The target is the bacterial phosphocarrier protein HPr: MIKAPVTIVNKLGLHARAAAKLSAKANEFNSQIQVEKAGRVVDCKSIMSVMMLAASKGTELILHIDGDDAQDAHLALELLIQNRFDEPE

The starting binder is a nanobody, numbered sequentially along its chain: EVQLVESGGGLVQAGGSLRLSCAASGFTFNDLEDGWYRQAPGKQRVVVASISRGGRTSYSNSVKGRFTISRDNAKNTVYLQMNSLKPEDTAVYYCAKVVEYEGPYGPDFAIYWGQGTQVTVSS

Structure prediction before any mutation:
Amino acid sequence: MIKAPVTIVNKLGLHARAAAKLSAKANEFNSQIQVEKAGRVVDCKSIMSVMMLAASKGTELILHIDGDDAQDAHLALELLIQNRFDEPE
Amino acid sequence: EVQLVESGGGLVQAGGSLRLSCAASGFTFNDLEDGWYRQAPGKQRVVVASISRGGRTSYSNSVKGRFTISRDNAKNTVYLQMNSLKPEDTAVYYCAKVVEYEGPYGPDFAIYWGQGTQVTVSS
Repeated sequence: MIKAPVTIVNKLGLHARAAAKLSAKANEFNSQIQVEKAGRVVDCKSIMSVMMLAASKGTELILHIDGDDAQDAHLALELLIQNRFDEPE
Repeated sequence: EVQLVESGGGLVQAGGSLRLSCAASGFTFNDLEDGWYRQAPGKQRVVVASISRGGRTSYSNSVKGRFTISRDNAKNTVYLQMNSLKPEDTAVYYCAKVVEYEGPYGPDFAIYWGQGTQVTVSS
């Protein structure tokens, strides 16, 4: 089980496009992946669940990753978030 | 233009069941995910259940084991079977659809909402 903090750094936050990209990346892995904001934990593999968080730029989140590929999943998700979901800002 | 119409809400006693339907029309594009949100009086809208294009389902902890989301692609309709209803399930239930479309800067995403259907669970 990995519990790792990440911070939203793209200007628009977890809007529909970013949520879709995060969910798609999470779905590449077999691990159970959840994302937590302020005590609310949602399924990272569901676009609608991720969007519900309404996380804006600067929001601190916690990734919860459990499974055989959890380390690979954590790396991939962290990189996507740090790269602003491939948005220019 | 995409239109989503919910039906199946109503008044039901605790322990009872309801089946919500969400019929979609007026679209041709790449659907990614369908689902249900609910909004109780004085509360923010929260996700209840979702189903991906590939059939993967997800549920909030408060409804796991009691609610089942399903989809009939031939009818463009998404269902929410709600069993063992509790007063805490009282809310306006909204269906939603996440779609991918071609934007001016490549693929983009939108979410469409239905008008909502009232579910009231009496004790």

All structures and binding effects here are computed predictions, not measurements.

## Mutant 1

The R56→L/S58→D/K97→Y/P107→G mutant is predicted to bind far less readily than the starting nanobody, our current lead. In the lead, R56 forms a salt bridge with HPr's D43, and S58 hydrogen-bonds to the same residue. The mutant finds no reliable pose. Removing a positive charge and adding a negative one beside D43 plausibly causes repulsion, though the CDR3 mutations may contribute.

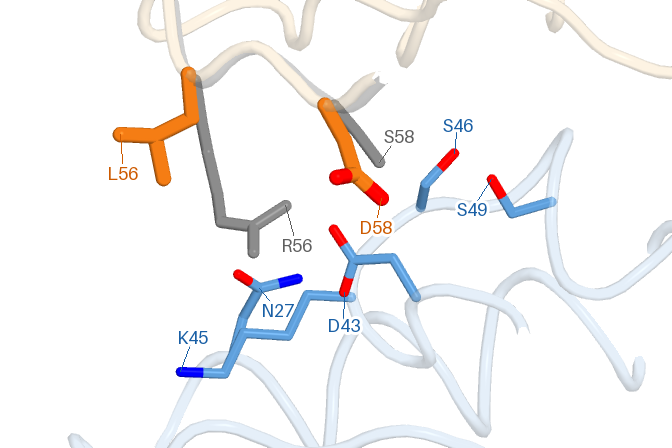
S58→D and R56→L overlaid on the lead's pose near HPr's D43 and K45, with old side chains gray, new ones orange and target residues blue. Dashes in these pictures mark polar contacts in a single prediction; the text goes by what most predictions agree on, which may be fewer bonds.

## Mutant 2

Judged against the current lead, E33→R/F109→D greatly diminishes predicted binding. The binder's E33 hydrogen-bonds to HPr's S46 and the backbone of I47 and M48, while F109 rests against the target's helical A16, R17 and A20. Arginine cannot accept backbone hydrogen bonds as glutamate does, and aspartate lacks a broad packing surface. Either could explain why no convincing complex forms.

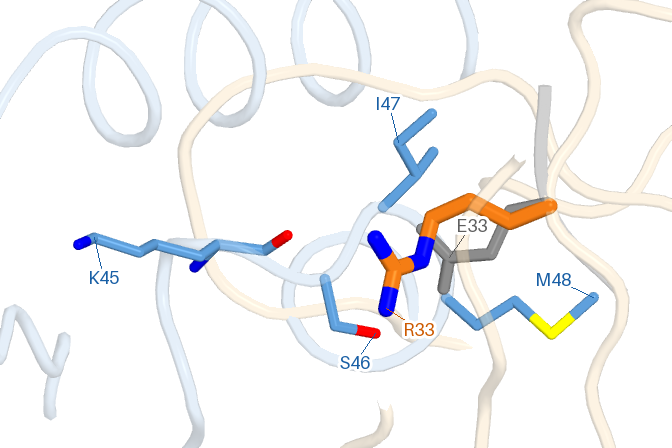
E33→R overlaid on the lead's pose beside HPr's S46, I47 and M48.

## Mutant 3

With E33→W/V98→F, modelled binding deteriorates sharply. The lead's E33 and V98 both sit against HPr's I47 and M48. The mutant's placement is uncertain, but aromatic rings probably crowd this spot while giving up the glutamate's hydrogen bonds.

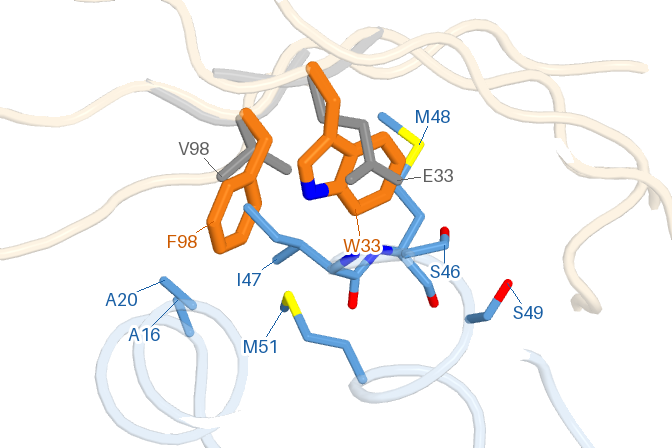
E33→W and V98→F overlaid on the lead's pose around HPr's I47 and M48.

## Mutant 4

For predicted binding, S50→N/R56→P is detrimental. The lead's S50 hydrogen-bonds to HPr's S46, and its R56 reaches the target's D43 and K45. Proline cannot keep the salt bridge and may distort CDR2, while asparagine may not fit where serine does. No dependable pose emerges to confirm either idea.

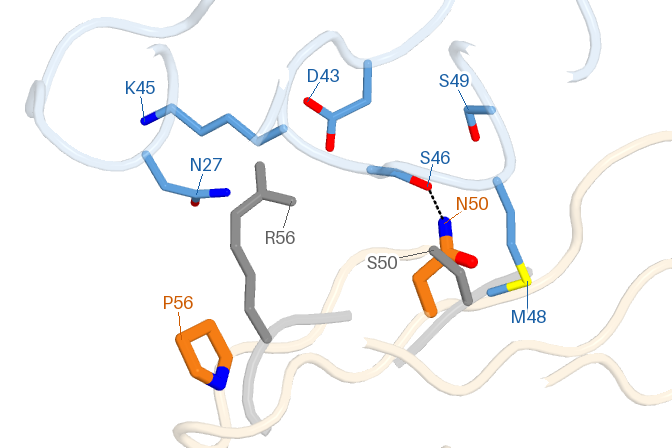
S50→N and R56→P near HPr's D43, K45 and S46.

## Mutant 5

The V98→A/F109→E mutant is expected to associate with HPr much less readily than the lead, and it has no settled pose. Alanine offers less surface to the target's I47 and M48. Glutamate puts a charge where a ring covered the target's A16 and A20, a likely cost even with HPr's R17 nearby.

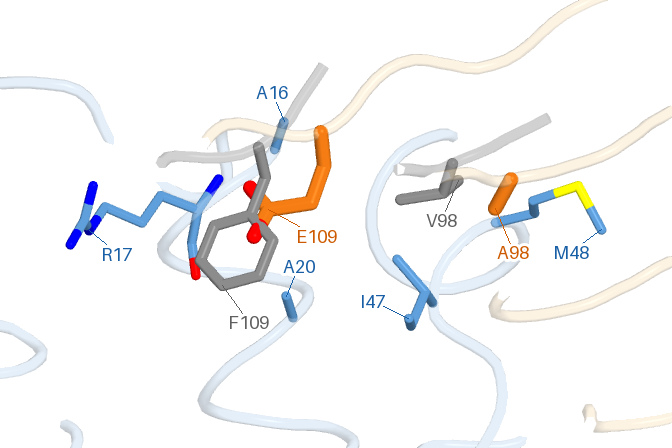
F109→E and V98→A with HPr's A16, R17, A20, I47 and M48.

## Mutant 6

Compared with the lead, S50→P/V98→Q/D108→Q/F109→Y gives far weaker computed binding. Proline removes the hydroxyl that bonds to HPr's S46, and glutamine at binder position 98 brings a polar group to the target's greasy I47 and M48. Both are reasonable suspects, but the mutant cannot be placed reliably and the effects cannot be separated.

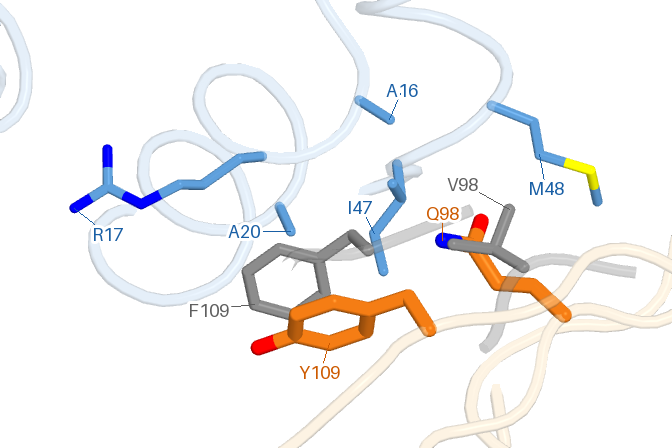
F109→Y and V98→Q with HPr's A16, R17, A20, I47 and M48.

## Mutant 7

With V98→A/D108→G/F109→P/I111→L, predicted binding holds roughly steady. A98 keeps HPr's M48 but lets go of I47. P109 gives up the target's R17, keeps A16 and A20, and picks up I47 and M51, while L111 touches M48 as well as M51. Hydrophobic packing seems to be redistributed, suggesting that position 109 need not be aromatic. The starting nanobody remains the lead.

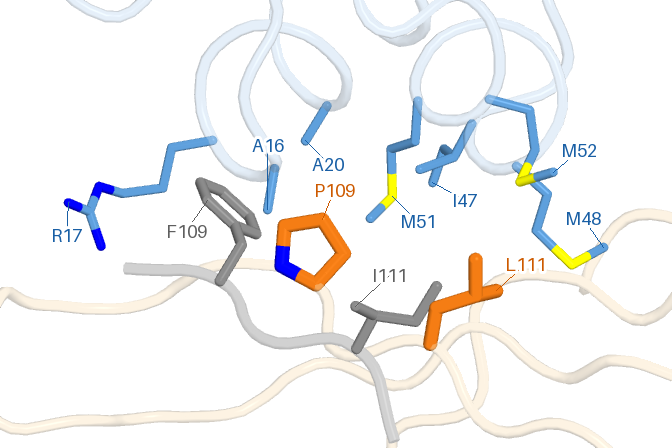
F109→P and I111→L among HPr's A16, A20, I47, M48 and M51.

## Mutant 8

G35→R/S58→P is severely detrimental to modelled binding, leaving no well-defined complex. The binder's G35 only grazes HPr's M48, but there may be no room there for arginine. Proline at 58 also removes the hydroxyl that bonds to the target's D43.

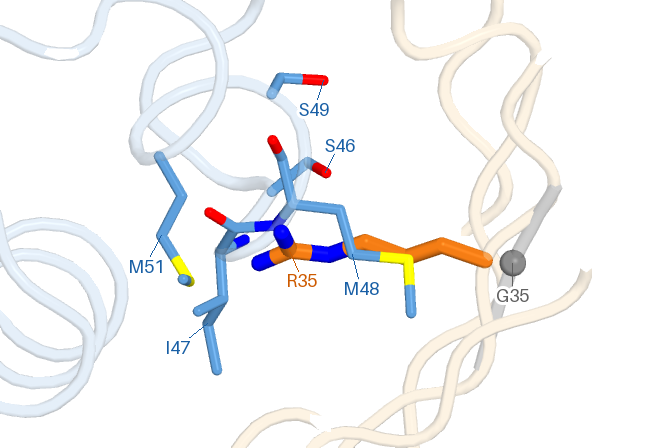
G35→R overlaid on the lead's pose near HPr's I47, M48 and M51.

## Mutant 9

The R56→Y/I111→M mutant is predicted to bind more readily than the lead. Y56 trades the salt bridge to HPr's D43 for a hydrogen bond and lies against both D43 and K45. M111 keeps the target's M51 and adds M48, although the binder's S50 loses its touch on that methionine. Broader packing at either mutated site could explain the gain. Both mutations carry forward in the new lead.

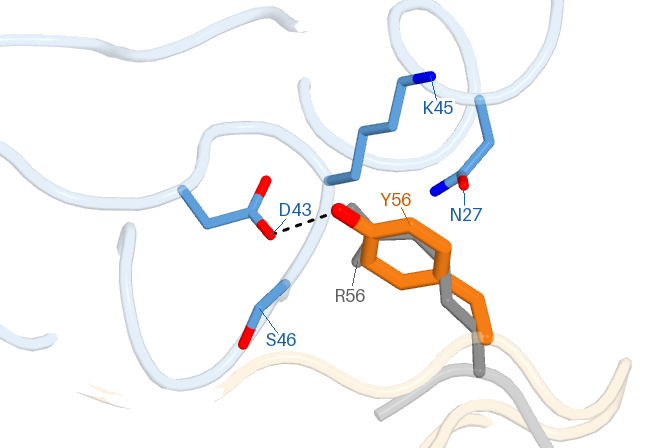
R56→Y beside HPr's D43 and K45.

## Mutant 10

Against this new lead, L32→I/G54→S/Y56→R/M111→I greatly reduces predicted binding. The reversions restore the salt bridge but give up the added packing on HPr's D43 and M48, and the binder's E33 loses its bond to the M48 backbone. I32 still meets the target's I47, and S54 makes no lasting contact. These modest shifts do not fully explain so large a drop.

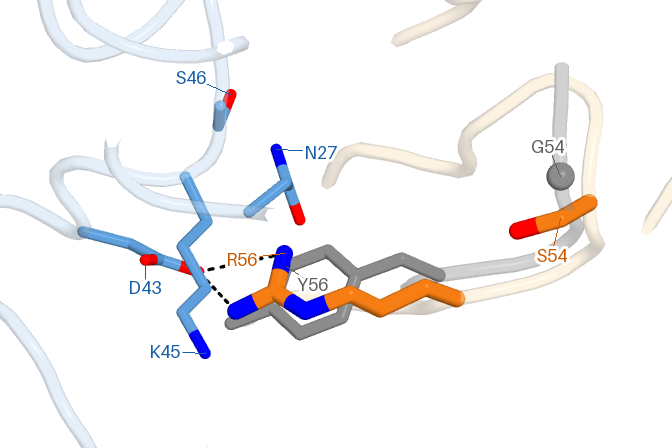
Y56→R and G54→S with HPr's D43, K45 and S46.

## Mutant 11

With Y101→F/G103→T/Y105→D/F109→Y, computed binding improves. Y109 covers HPr's A16, R17 and A20 just as phenylalanine did, and the other mutated positions have no persistent contact before or after. Some interactions even disappear, including the binder's Y37 bond to the target's M48 backbone and M111's packing on the target's M51. The contacts leave the gain unexplained. This mutant becomes the current lead.

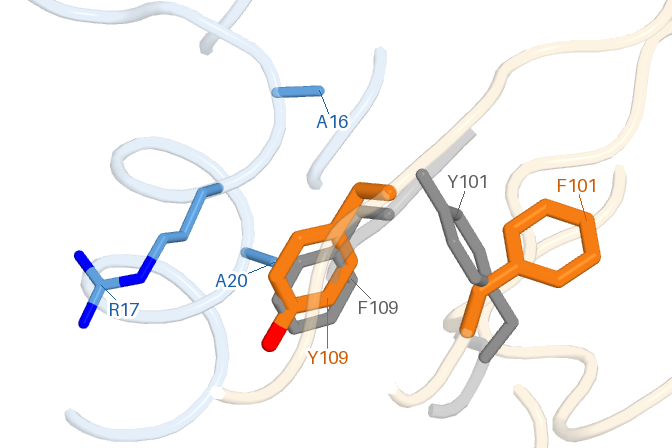
F109→Y and Y101→F with HPr's A16, R17 and A20.

## Mutant 12

For predicted binding, E33→R/K97→N is highly detrimental, and no credible pose is found. The lead's K97 only brushes HPr's M48, so suspicion falls mainly on replacing E33, whose carboxylate suits the backbone of the target's I47 and M48.

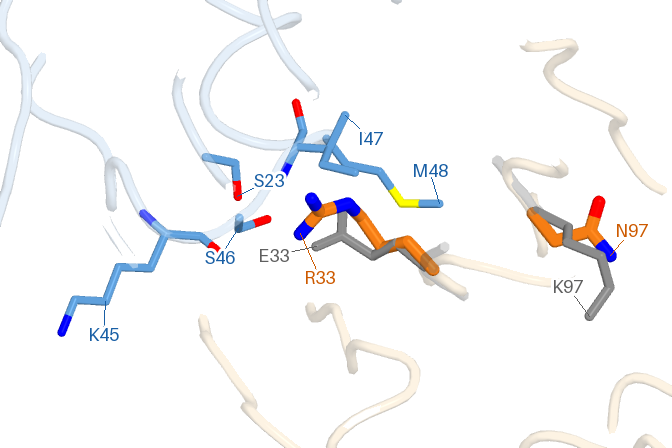
E33→R and K97→N overlaid on the lead's pose near HPr's S46, I47 and M48.

## Mutant 13

The Y56→R/Y109→F mutant is expected to bind less readily than the lead. R56 regains the salt bridge to HPr's D43 but no longer packs against it, while F109 touches the same helix residues as tyrosine. The Y37 bond and M111 contact lost in mutant 11 return. At least one of the replaced tyrosines appears useful here, though it is unclear which.

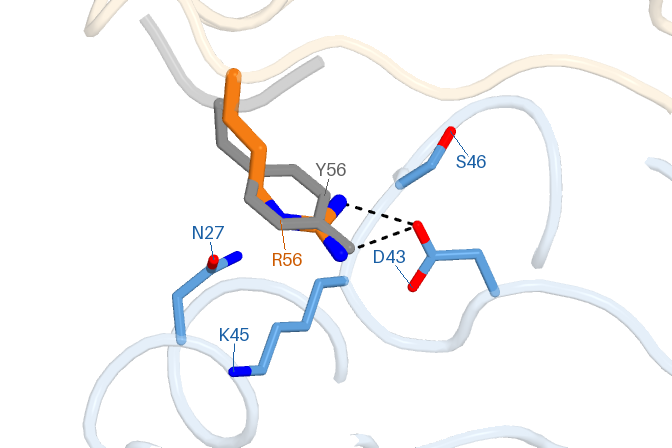
Y56→R beside HPr's D43 and K45.

## Mutant 14

Relative to the lead, Y56→R/T57→K/T103→G/M111→I diminishes modelled binding. Position 56 again swaps its hydrogen bond and packing on HPr's D43 for a salt bridge, and position 111 shifts from the target's M48 to M51. Binder residues 57 and 103 stay off the target, so lost packing is the more direct explanation.

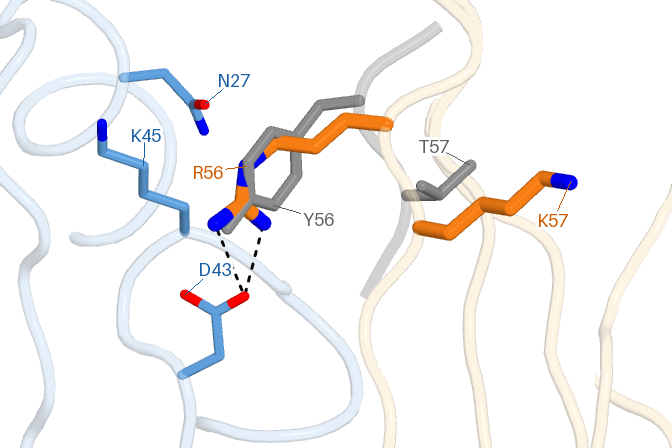
Y56→R and T57→K with HPr's N27, D43 and K45.

## Mutant 15

With L32→G/E33→D/A96→K/Y109→L, predicted binding falls steeply and the pose becomes uncertain. Glycine removes the side chain resting on HPr's I47, and aspartate may be too short to reach the backbone that E33 binds. Lysine brings a charge near the target's M48, and leucine replaces the ring over its A16 and A20. Any of these could contribute.

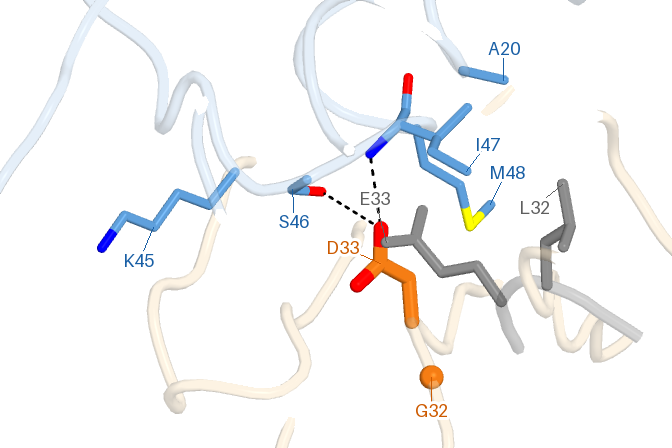
E33→D and L32→G near HPr's S46, I47 and M48.

## Mutant 16

For computed binding, R53→S/Y56→R is about neutral. R56 pairs with HPr's D43 as before, and position 53 has no stable contact either way. Elsewhere, the binder's T103 gains a hydrogen bond to the target's R17, and packing is added on HPr's M48 and M51 but lost on I47 and M52. These shifts may offset one another, and Y56 is evidently not indispensable. The lead stays unchanged.

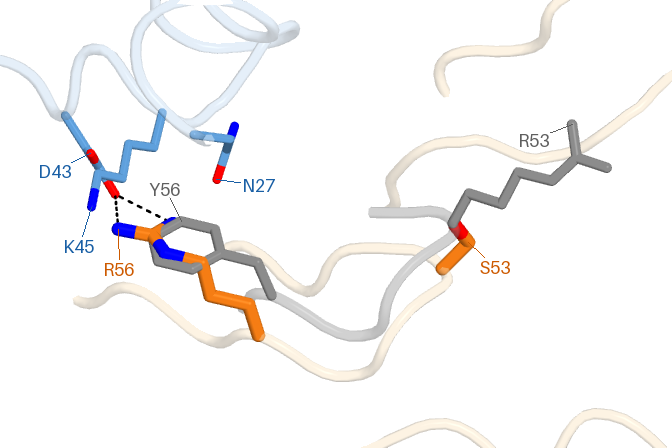
Y56→R and R53→S with HPr's N27, D43 and K45.

## Mutant 17

The E33→V/Y56→K/S58→H/Y109→I mutant is predicted to associate far less readily than the lead, with no trustworthy pose. Valine's side chain cannot hydrogen-bond to the backbone of HPr's I47 and M48. The partners of the target's D43 and the ring over its A16 and A20 change too, so the damage may be shared.

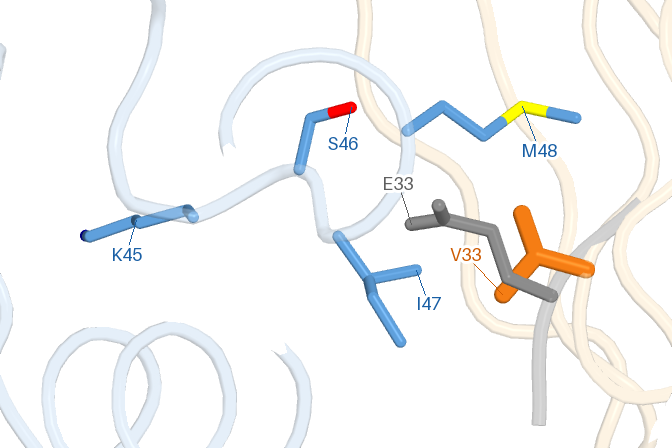
E33→V beside HPr's S46, I47 and M48.

## Mutant 18

Judged against the lead, L32→I/R53→S/Y56→R/M111→I weakens predicted binding. I32 keeps HPr's I47, R56 forms its usual salt bridge, and I111 touches the target's M51 instead of M48. Since R53→S/Y56→R alone is about neutral, the cost probably comes from position 32, position 111 or both.

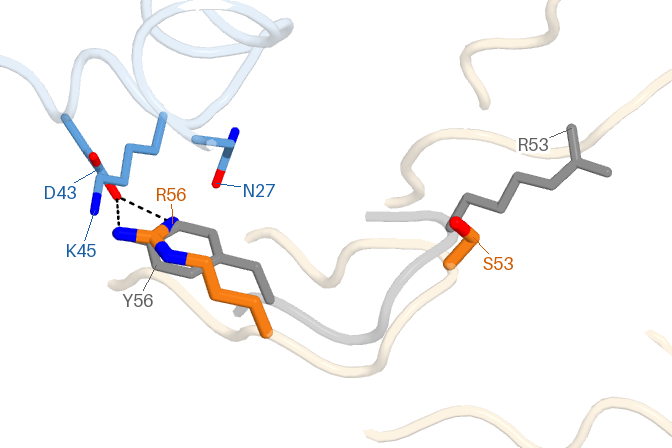
Y56→R and R53→S shown with HPr's D43 and K45.

## What HPr wants from a binder

The best design is mutant 11, which carries R56→Y/Y101→F/G103→T/Y105→D/F109→Y/I111→M. Its predicted binding is far better than the starting nanobody's, and its interface is modelled with moderate confidence.

Its sequence is: EVQLVESGGGLVQAGGSLRLSCAASGFTFNDLEDGWYRQAPGKQRVVVASISRGGYTSYSNSVKGRFTISRDNAKNTVYLQMNSLKPEDTAVYYCAKVVEFETPDGPDYAMYWGQGTQVTVSS

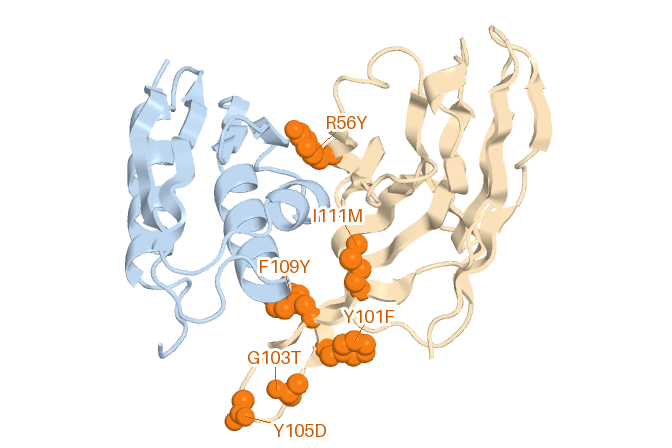
The final complex, with HPr pale blue, the nanobody pale orange and side chains that differ from the start as orange spheres.

The predictions favor a binder that surrounds HPr's I47, M48 and M52 with hydrophobic side chains, here L32, Y37, V46, V47, V98 and M111. Within that patch, they favor glutamate at binder position 33 to hydrogen-bond to the target's backbone. Every mutant replacing it fares far worse, although none changes it alone.

At the edges, they favor small hydroxyl groups at binder positions 50 and 58, for HPr's S46 and D43 respectively. Tyrosine at 56 offers the target's D43 both packing and a hydrogen bond, though arginine can serve in some combinations. Position 109 suits an uncharged ring against HPr's A16 and A20.

The modelled results argue against charge or bulk at binder positions 35 and 96, large or polar residues at 98, acids at 58 or 109, and proline at the CDR2 contacts. Each warning is an inference from mutations made together.